Engineer: The target is the phage-derived Gp49-like protein from Bacteroidota, possibly one domain of it: MNESSDVRKVIIFGEHFWEFYNAQTPKIKERINWTIKLIKTVERVPTKYLKNITGTTLYEMRMISGTNIYRIFCFFDKGKLVVVLNGFQKKSQKTPKNEIKLAEKLQKQYYDEQN

The starting nanobody, numbered sequentially rather than by an antibody scheme, is: QVQLVESGGGLVQAGGSLRLSCAASGRTERISHMGWFRQAQGKEREFVATIEWLLGNTYYTNSVKGRFTISRDDATNTVYLQMNSLKPEDTAIYYCAARKTSRGRRVDEADKYDYWGQGTQVTVSS

Co-folded model of the target and the binder:
Amino acid sequence: MNESSDVRKVIIFGEHFWEFYNAQTPKIKERINWTIKLIKTVERVPTKYLKNITGTTLYEMRMISGTNIYRIFCFFDKGKLVVVLNGFQKKSQKTPKNEIKLAEKLQKQYYDEQN
Amino acid sequence: QVQLVESGGGLVQAGGSLRLSCAASGRTERISHMGWFRQAQGKEREFVATIEWLLGNTYYTNSVKGRFTISRDDATNTVYLQMNSLKPEDTAIYYCAARKTSRGRRVDEADKYDYWGQGTQVTVSS
């Protein structure tokens, strides 16, 4: 019933997001869950919560809790499917290049696999 | 680390229904998927259904779509398989299985499931 009202499906690919998620406090997990629900249910997600990474096909989910900044990388597969890849706590103003490279590797792996 | 206990199997006439249950205990916090495989006599184990625990996405093999429904109860770490409109070809041992991580796009590969129950027999007679 609830899923018939969704405008997008969200899936998790690979193990990296699970490692990140399971390491978070309940408060941060609730914030992640809320942001994913927003992506599932709102046709136009504000850039405060979801923004393209310039020069790539990747998107970052954007969350803040107090002074702590979190990012989760994802991409769109054929319009309405969002594939979640990895997440991290942002420790500086710049997004770590290693996390972008990991997301790009996971995205390639996703497309290389058959369902 | 994780123990899976199935129940609900049995003998039923074609067209009937059964509900399987699988309760998980132990270190369940990293389970990403829980679901069901089945194995008929003389055949290889095949995927039936699974549910992704965090987001609630469900997946079914084609032969059971519309007849079987997988669901979960977070409070008891239990997954259910409601099997309706049962056919003789559904006869098999049904195994509960749990998977710690999503290692790839496919959720239907038995070798990617880390924990298994002992199985429960489902027999559908004409």

Analyst: All structures and binding outcomes here are computed, and none comes from measurement.

Engineer: What does L55->Y do in the binder's CDR2?

Analyst: L55 rests against the target's V10, I11 and I12 on a strand and I36 on a helix. The substitution is predicted to diminish binding sharply, and no reliable complex emerges. A tyrosine ring is probably too bulky for this aliphatic patch.

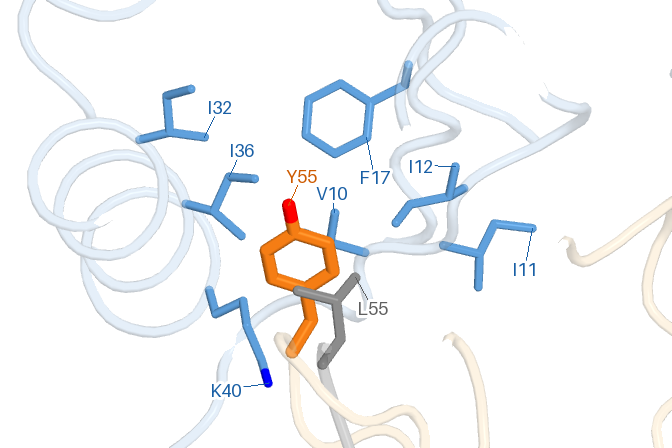
L55->Y near target V10, I11, I12 and I36, with the old side chain gray, the new one orange and target residues blue. Here and below, any dashes link polar atoms that lie close in one sampled model; only those that persist from model to model count as bonds in the text.

Engineer: And G56->L, next door?

Analyst: G56 has no lasting contact with the target. The substitution is predicted to be neutral, so the starting design remains the parent. Leucine finds no steady partner either, and a hydrophobic side chain presumably adds little unless it has something to bury against.

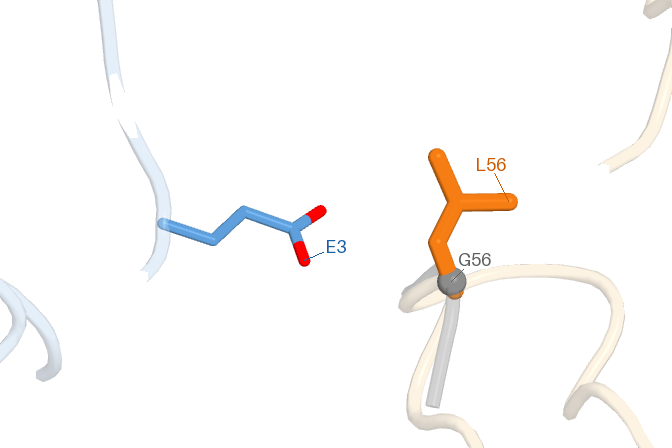
G56->L with target E3.

Engineer: How does L54->W fare, also in CDR2?

Analyst: L54 nestles among the target's I12, F17, W18 and Y21. The calculation strongly disfavors this variant and cannot place it with confidence. Aromatic neighbors might seem to invite tryptophan, but its rigid double ring probably needs more room than they leave.

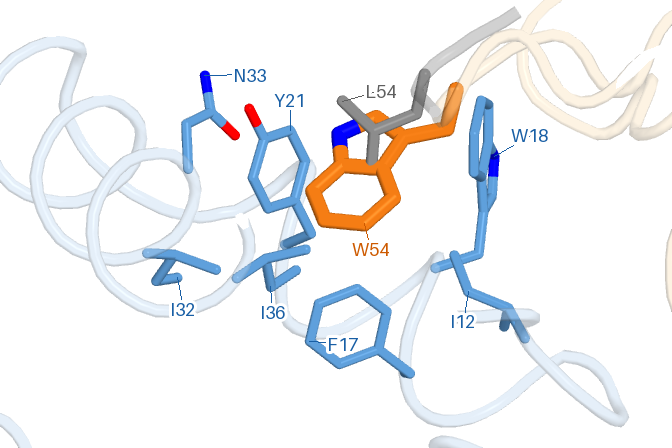
L54->W among target I12, F17, W18 and Y21.

Engineer: What about N57->Y in the same loop?

Analyst: N57 lies against the target's K9 and hydrogen-bonds to the backbone of V10. The substitution is predicted to be highly deleterious. No dependable pose is available to inspect, though a small amide plausibly fits beside the target's strand better than a large ring.

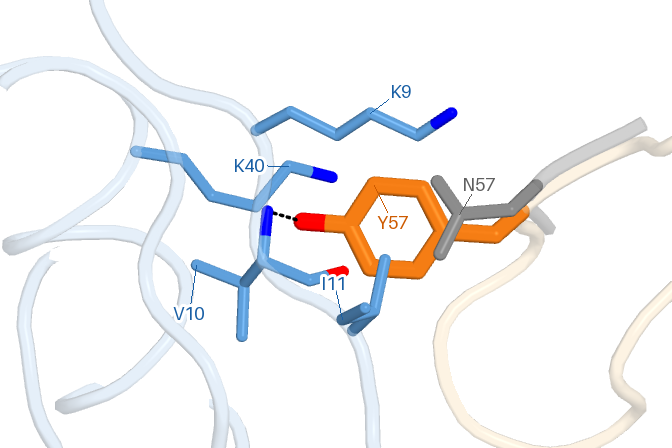
N57->Y beside target K9, V10, I11 and K40.

Engineer: Over in CDR3, what happens with T101->Y?

Analyst: T101 touches only the target's E15. The modelled interface improves greatly, and this variant becomes the parent. Y101 keeps E15 and extends to W18 and E19 on the same helix. The ring likely covers surface that threonine is too short to reach, while its polar tip suits the acidic surroundings.

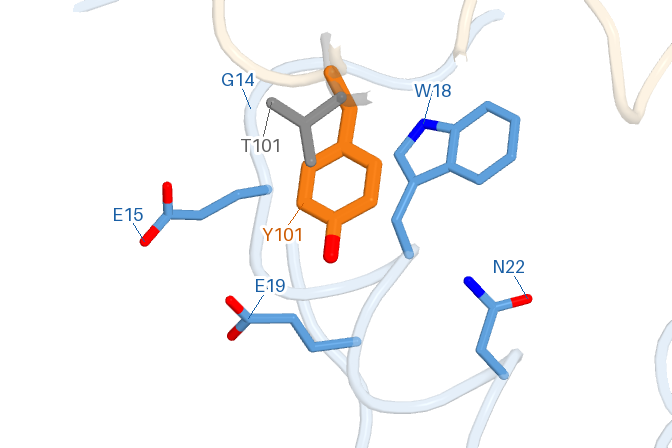
T101->Y with target E15, W18 and E19.

Engineer: What about R105->Y, further along CDR3?

Analyst: R105 contacts the target's F13, Y110, E113 and N115. It hydrogen-bonds to both the backbone and side chain of Y110, and its own backbone bonds to E113. The substitution is predicted to diminish binding severely. Y105 touches just I11 and F13, without those hydrogen bonds, and the binder's E29 loses its backbone bond to target N22. A stiff ring apparently cannot replace arginine's flexible reach and multiple donors.

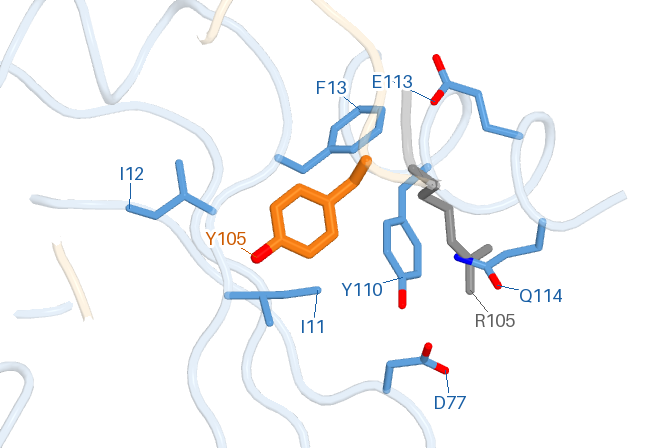
R105->Y with target I11, F13, Y110 and E113.

Engineer: Back in CDR2, how does W53->T do?

Analyst: W53 only grazes the target's W18. The substitution is predicted to be beneficial and is carried forward alongside Y101. T53 also just brushes W18, so its contacts don't explain the gain. It may help the loop hold a suitable shape.

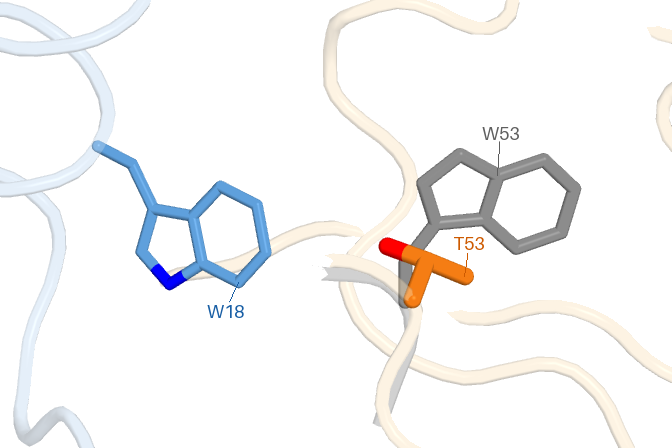
W53->T with target W18.

Engineer: On that parent, what does N57->E do?

Analyst: N57 still sits against target K9 and bonds to the V10 backbone. The modelled interface deteriorates. E57 forms a salt bridge with K9 but gives up the backbone bond, and the binder's S102 loses contact with target E15. Unlike asparagine, a charged glutamate side chain cannot donate a hydrogen bond, and the ion pair seems to be insufficient compensation.

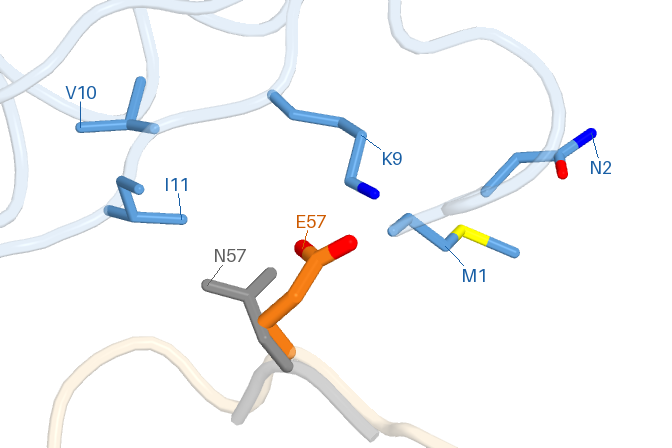
N57->E beside target K9, V10 and I11.

Engineer: And L55->T?

Analyst: In the parent, L55 covers the target's V10, I11, I12 and I36. This substitution is heavily disfavored by the calculation. Of those four, T55 retains only I12, though its backbone gains a hydrogen bond to K40. Elsewhere, binder E52 leaves target W18, and R105 loses its bonds with E113. Taken with the tyrosine result, this suggests the patch needs a medium-sized hydrophobic side chain, with threonine too short and polar.

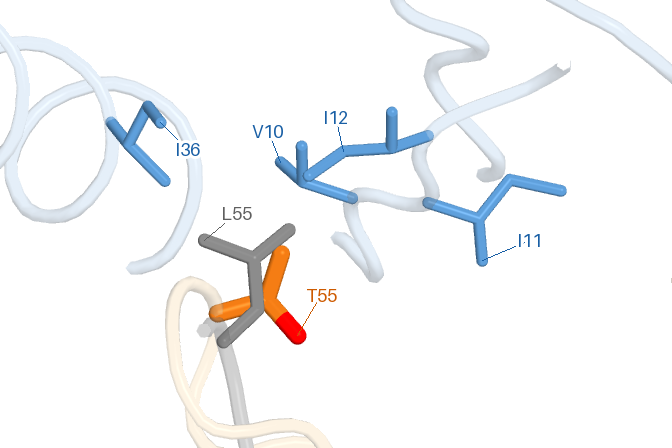
L55->T with target V10, I11, I12 and I36.

Engineer: What comes of S102->F in CDR3?

Analyst: S102 leans on the target's E15. The substitution is predicted to diminish binding. F102 hardly reaches E15 despite its size, and a nonpolar ring is probably a poorer neighbor for glutamate than a small hydroxyl side chain.

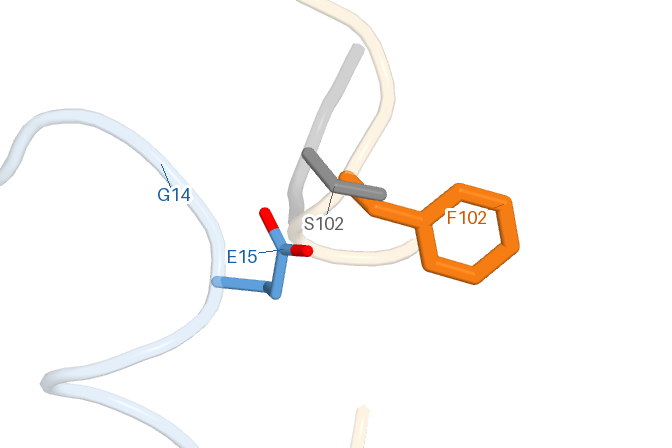
S102->F with target G14 and E15.

Engineer: How about R105->F?

Analyst: R105 contacts target F13, Y110, E113 and N115, and in this parent also bonds to the backbone of E113. The modelled interface deteriorates drastically. F105 holds no stable contact with the target, and binder S102 loses E15. Phenylalanine's side chain has neither charge nor hydrogen-bonding groups, which likely leaves this part of CDR3 unanchored.

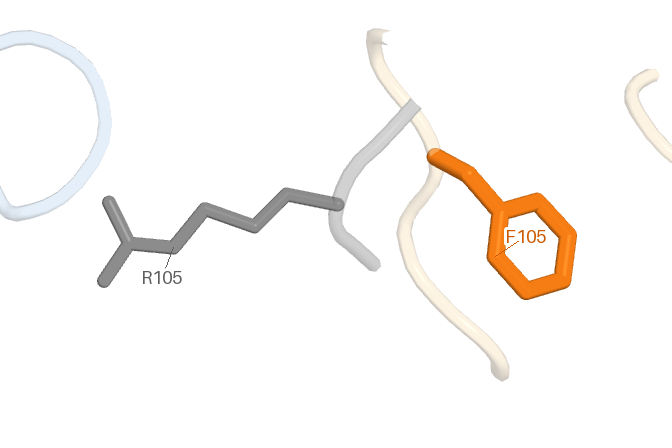
R105->F with the old binder laid onto the new pose, and no target residue close enough to be drawn.

Engineer: What does Y59->F do in CDR2?

Analyst: Y59 makes glancing contact with the target's K9 and I11. The calculation disfavors the substitution. F59 keeps neither contact steadily. Only a hydroxyl is removed, so that group may supply useful reach or polarity, although no specific hydrogen bond accounts for the effect.

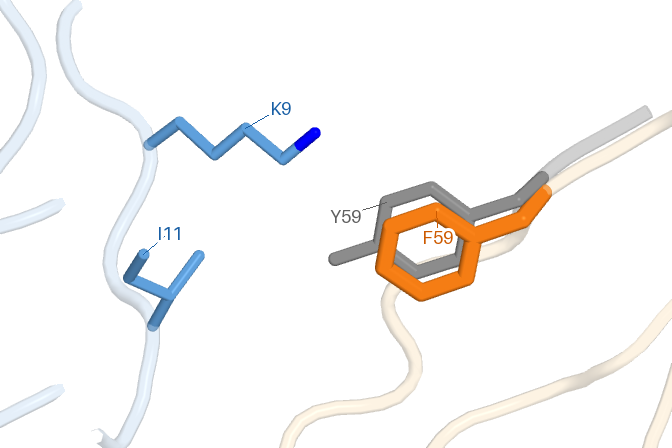
Y59->F with target K9 and I11.

Engineer: And R105->S?

Analyst: R105 spans target F13, Y110, E113 and N115, bonding to Y110 and E113. Serine is predicted to be deleterious, though less so than either aromatic. S105 retains F13 and makes a hydrogen bond to E113, but Y110 and N115 are lost, as is the contact between binder S102 and E15. A small polar residue seems to preserve part of arginine's role without matching its reach.

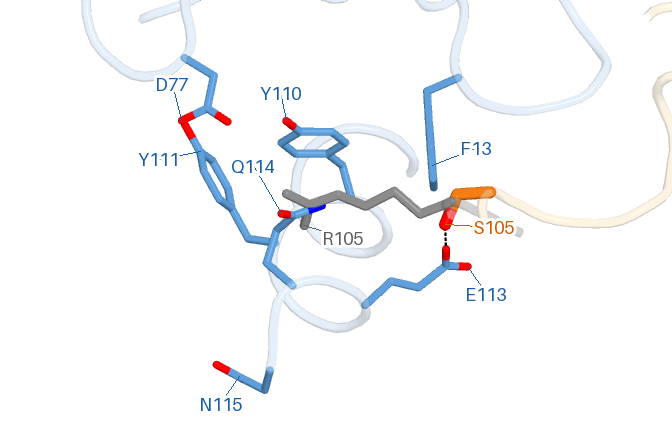
R105->S with target F13, Y110, E113 and N115.

Engineer: What happens with Y101->Q?

Analyst: Y101 lies across the target's E15, W18 and E19. The substitution is predicted to diminish binding. Q101 keeps only W18, while binder Y59 settles more closely against K9. Glutamine is polar but probably lacks the broad face needed to cover all three helix residues.

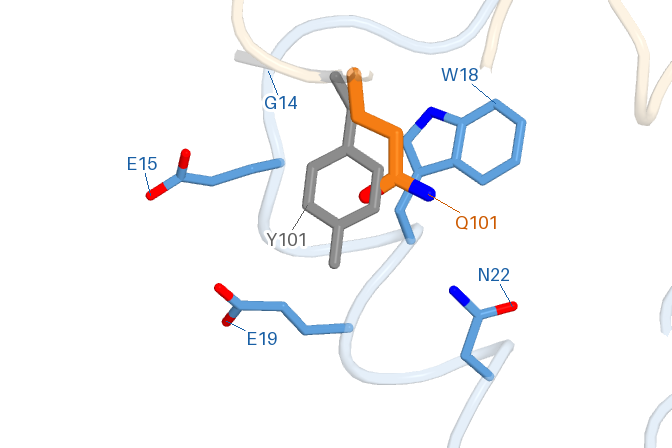
Y101->Q with target E15, W18 and E19.

Engineer: What about N57->Y now that the parent carries T53 and Y101?

Analyst: N57 has its usual contact with target K9 and its bond to the V10 backbone. The calculation again disfavors tyrosine by a wide margin. This time there is a pose, in which Y57 touches K9, V10 and K40 and still bonds to the V10 backbone. Binder L54 gains F17, but E52 loses W18, L55 loses I11 and S102 loses E15. The ring appears to make its own contacts at the cost of shifting its neighbors.

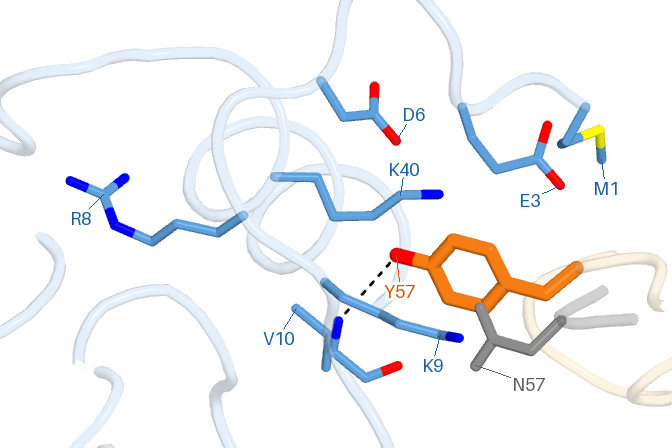
N57->Y with target K9, V10 and K40.

Engineer: And Y101->L?

Analyst: Y101 bridges target E15, W18 and E19. With leucine, the modelled interface deteriorates substantially. L101 keeps E15 and W18 but misses E19, while binder R105 gains contact with Q114 and loses its bond to the E113 backbone. Leucine fares worse than glutamine despite touching more of the helix, which suggests that this site rewards polarity as well as coverage.

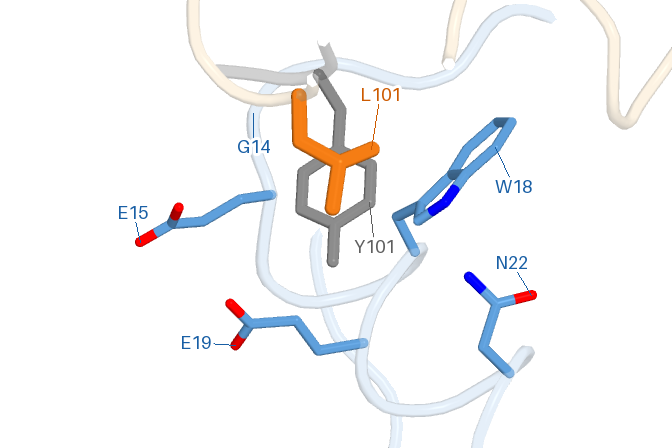
Y101->L with target E15, W18 and E19.

Engineer: In CDR1, what does I31->A do?

Analyst: I31 merely skims the target's W18. The substitution is predicted to be neutral, and the parent keeps isoleucine. A31 skims W18 too, so the larger side chain seems dispensable. Binder S102 loses E15 here as well, a hint that this loss alone doesn't explain the setbacks in other variants.

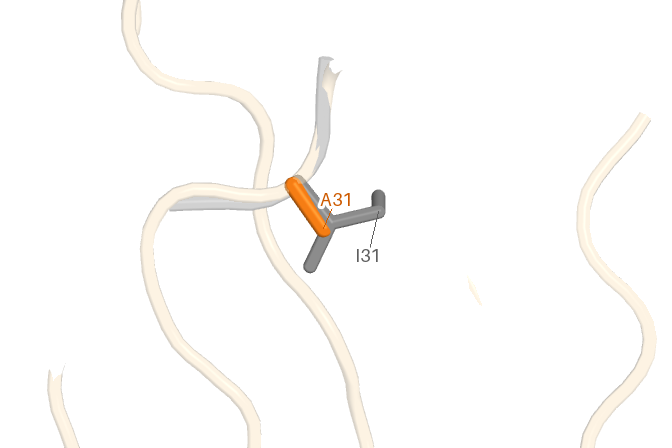
I31->A, with no target residue close enough to be drawn.

Engineer: How does T53->N fare?

Analyst: T53 lightly touches the target's W18. Asparagine is predicted to be deleterious. N53 has no persistent target contact, and binder S102 loses E15. Such small changes explain little. Since threonine outperforms both tryptophan and asparagine, its branched shape may support the loop that presents L54 and L55.

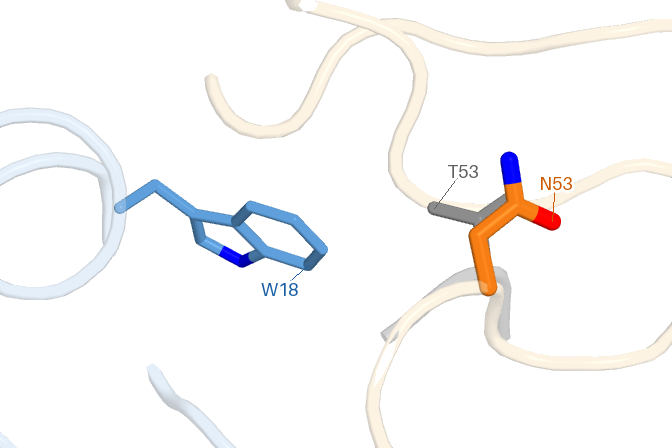
T53->N with target W18.

Engineer: Which design comes out best overall?

Analyst: The one carrying W53->T and T101->Y. It has a confidently modelled interface and is predicted to bind far better than the starting design: QVQLVESGGGLVQAGGSLRLSCAASGRTERISHMGWFRQAQGKEREFVATIETLLGNTYYTNSVKGRFTISRDDATNTVYLQMNSLKPEDTAIYYCAARKYSRGRRVDEADKYDYWGQGTQVTVSS

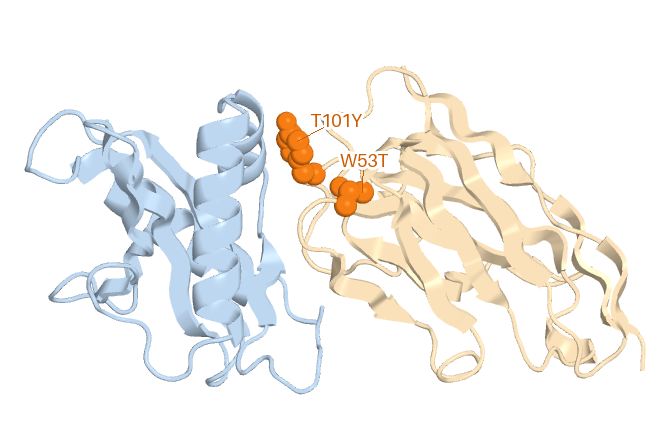
The whole final complex, with the target pale blue, the binder pale orange and side chains that differ from the start as orange spheres.

Engineer: So what does this target want from a binder?

Analyst: The predictions favor medium-sized aliphatic side chains at the hydrophobic center, with binder L54 against target I12, W18 and Y21, and L55 against V10, I11, I12 and I36. Beside them, they favor a compact amide at binder position 57 bonding to the V10 backbone, threonine at 53 and tyrosine at 59. Binder S32 and E52 also rest on W18, though neither is varied.

In CDR3, they favor a polar aromatic at 101 spanning target E15, W18 and E19, serine over phenylalanine at 102, and arginine at 105 to hydrogen-bond with Y110 and E113. The calculation argues against rings at binder positions 54, 55, 57 and 105, against smaller side chains at 55, 101 and 105, and against trading the backbone bond at 57 for a salt bridge.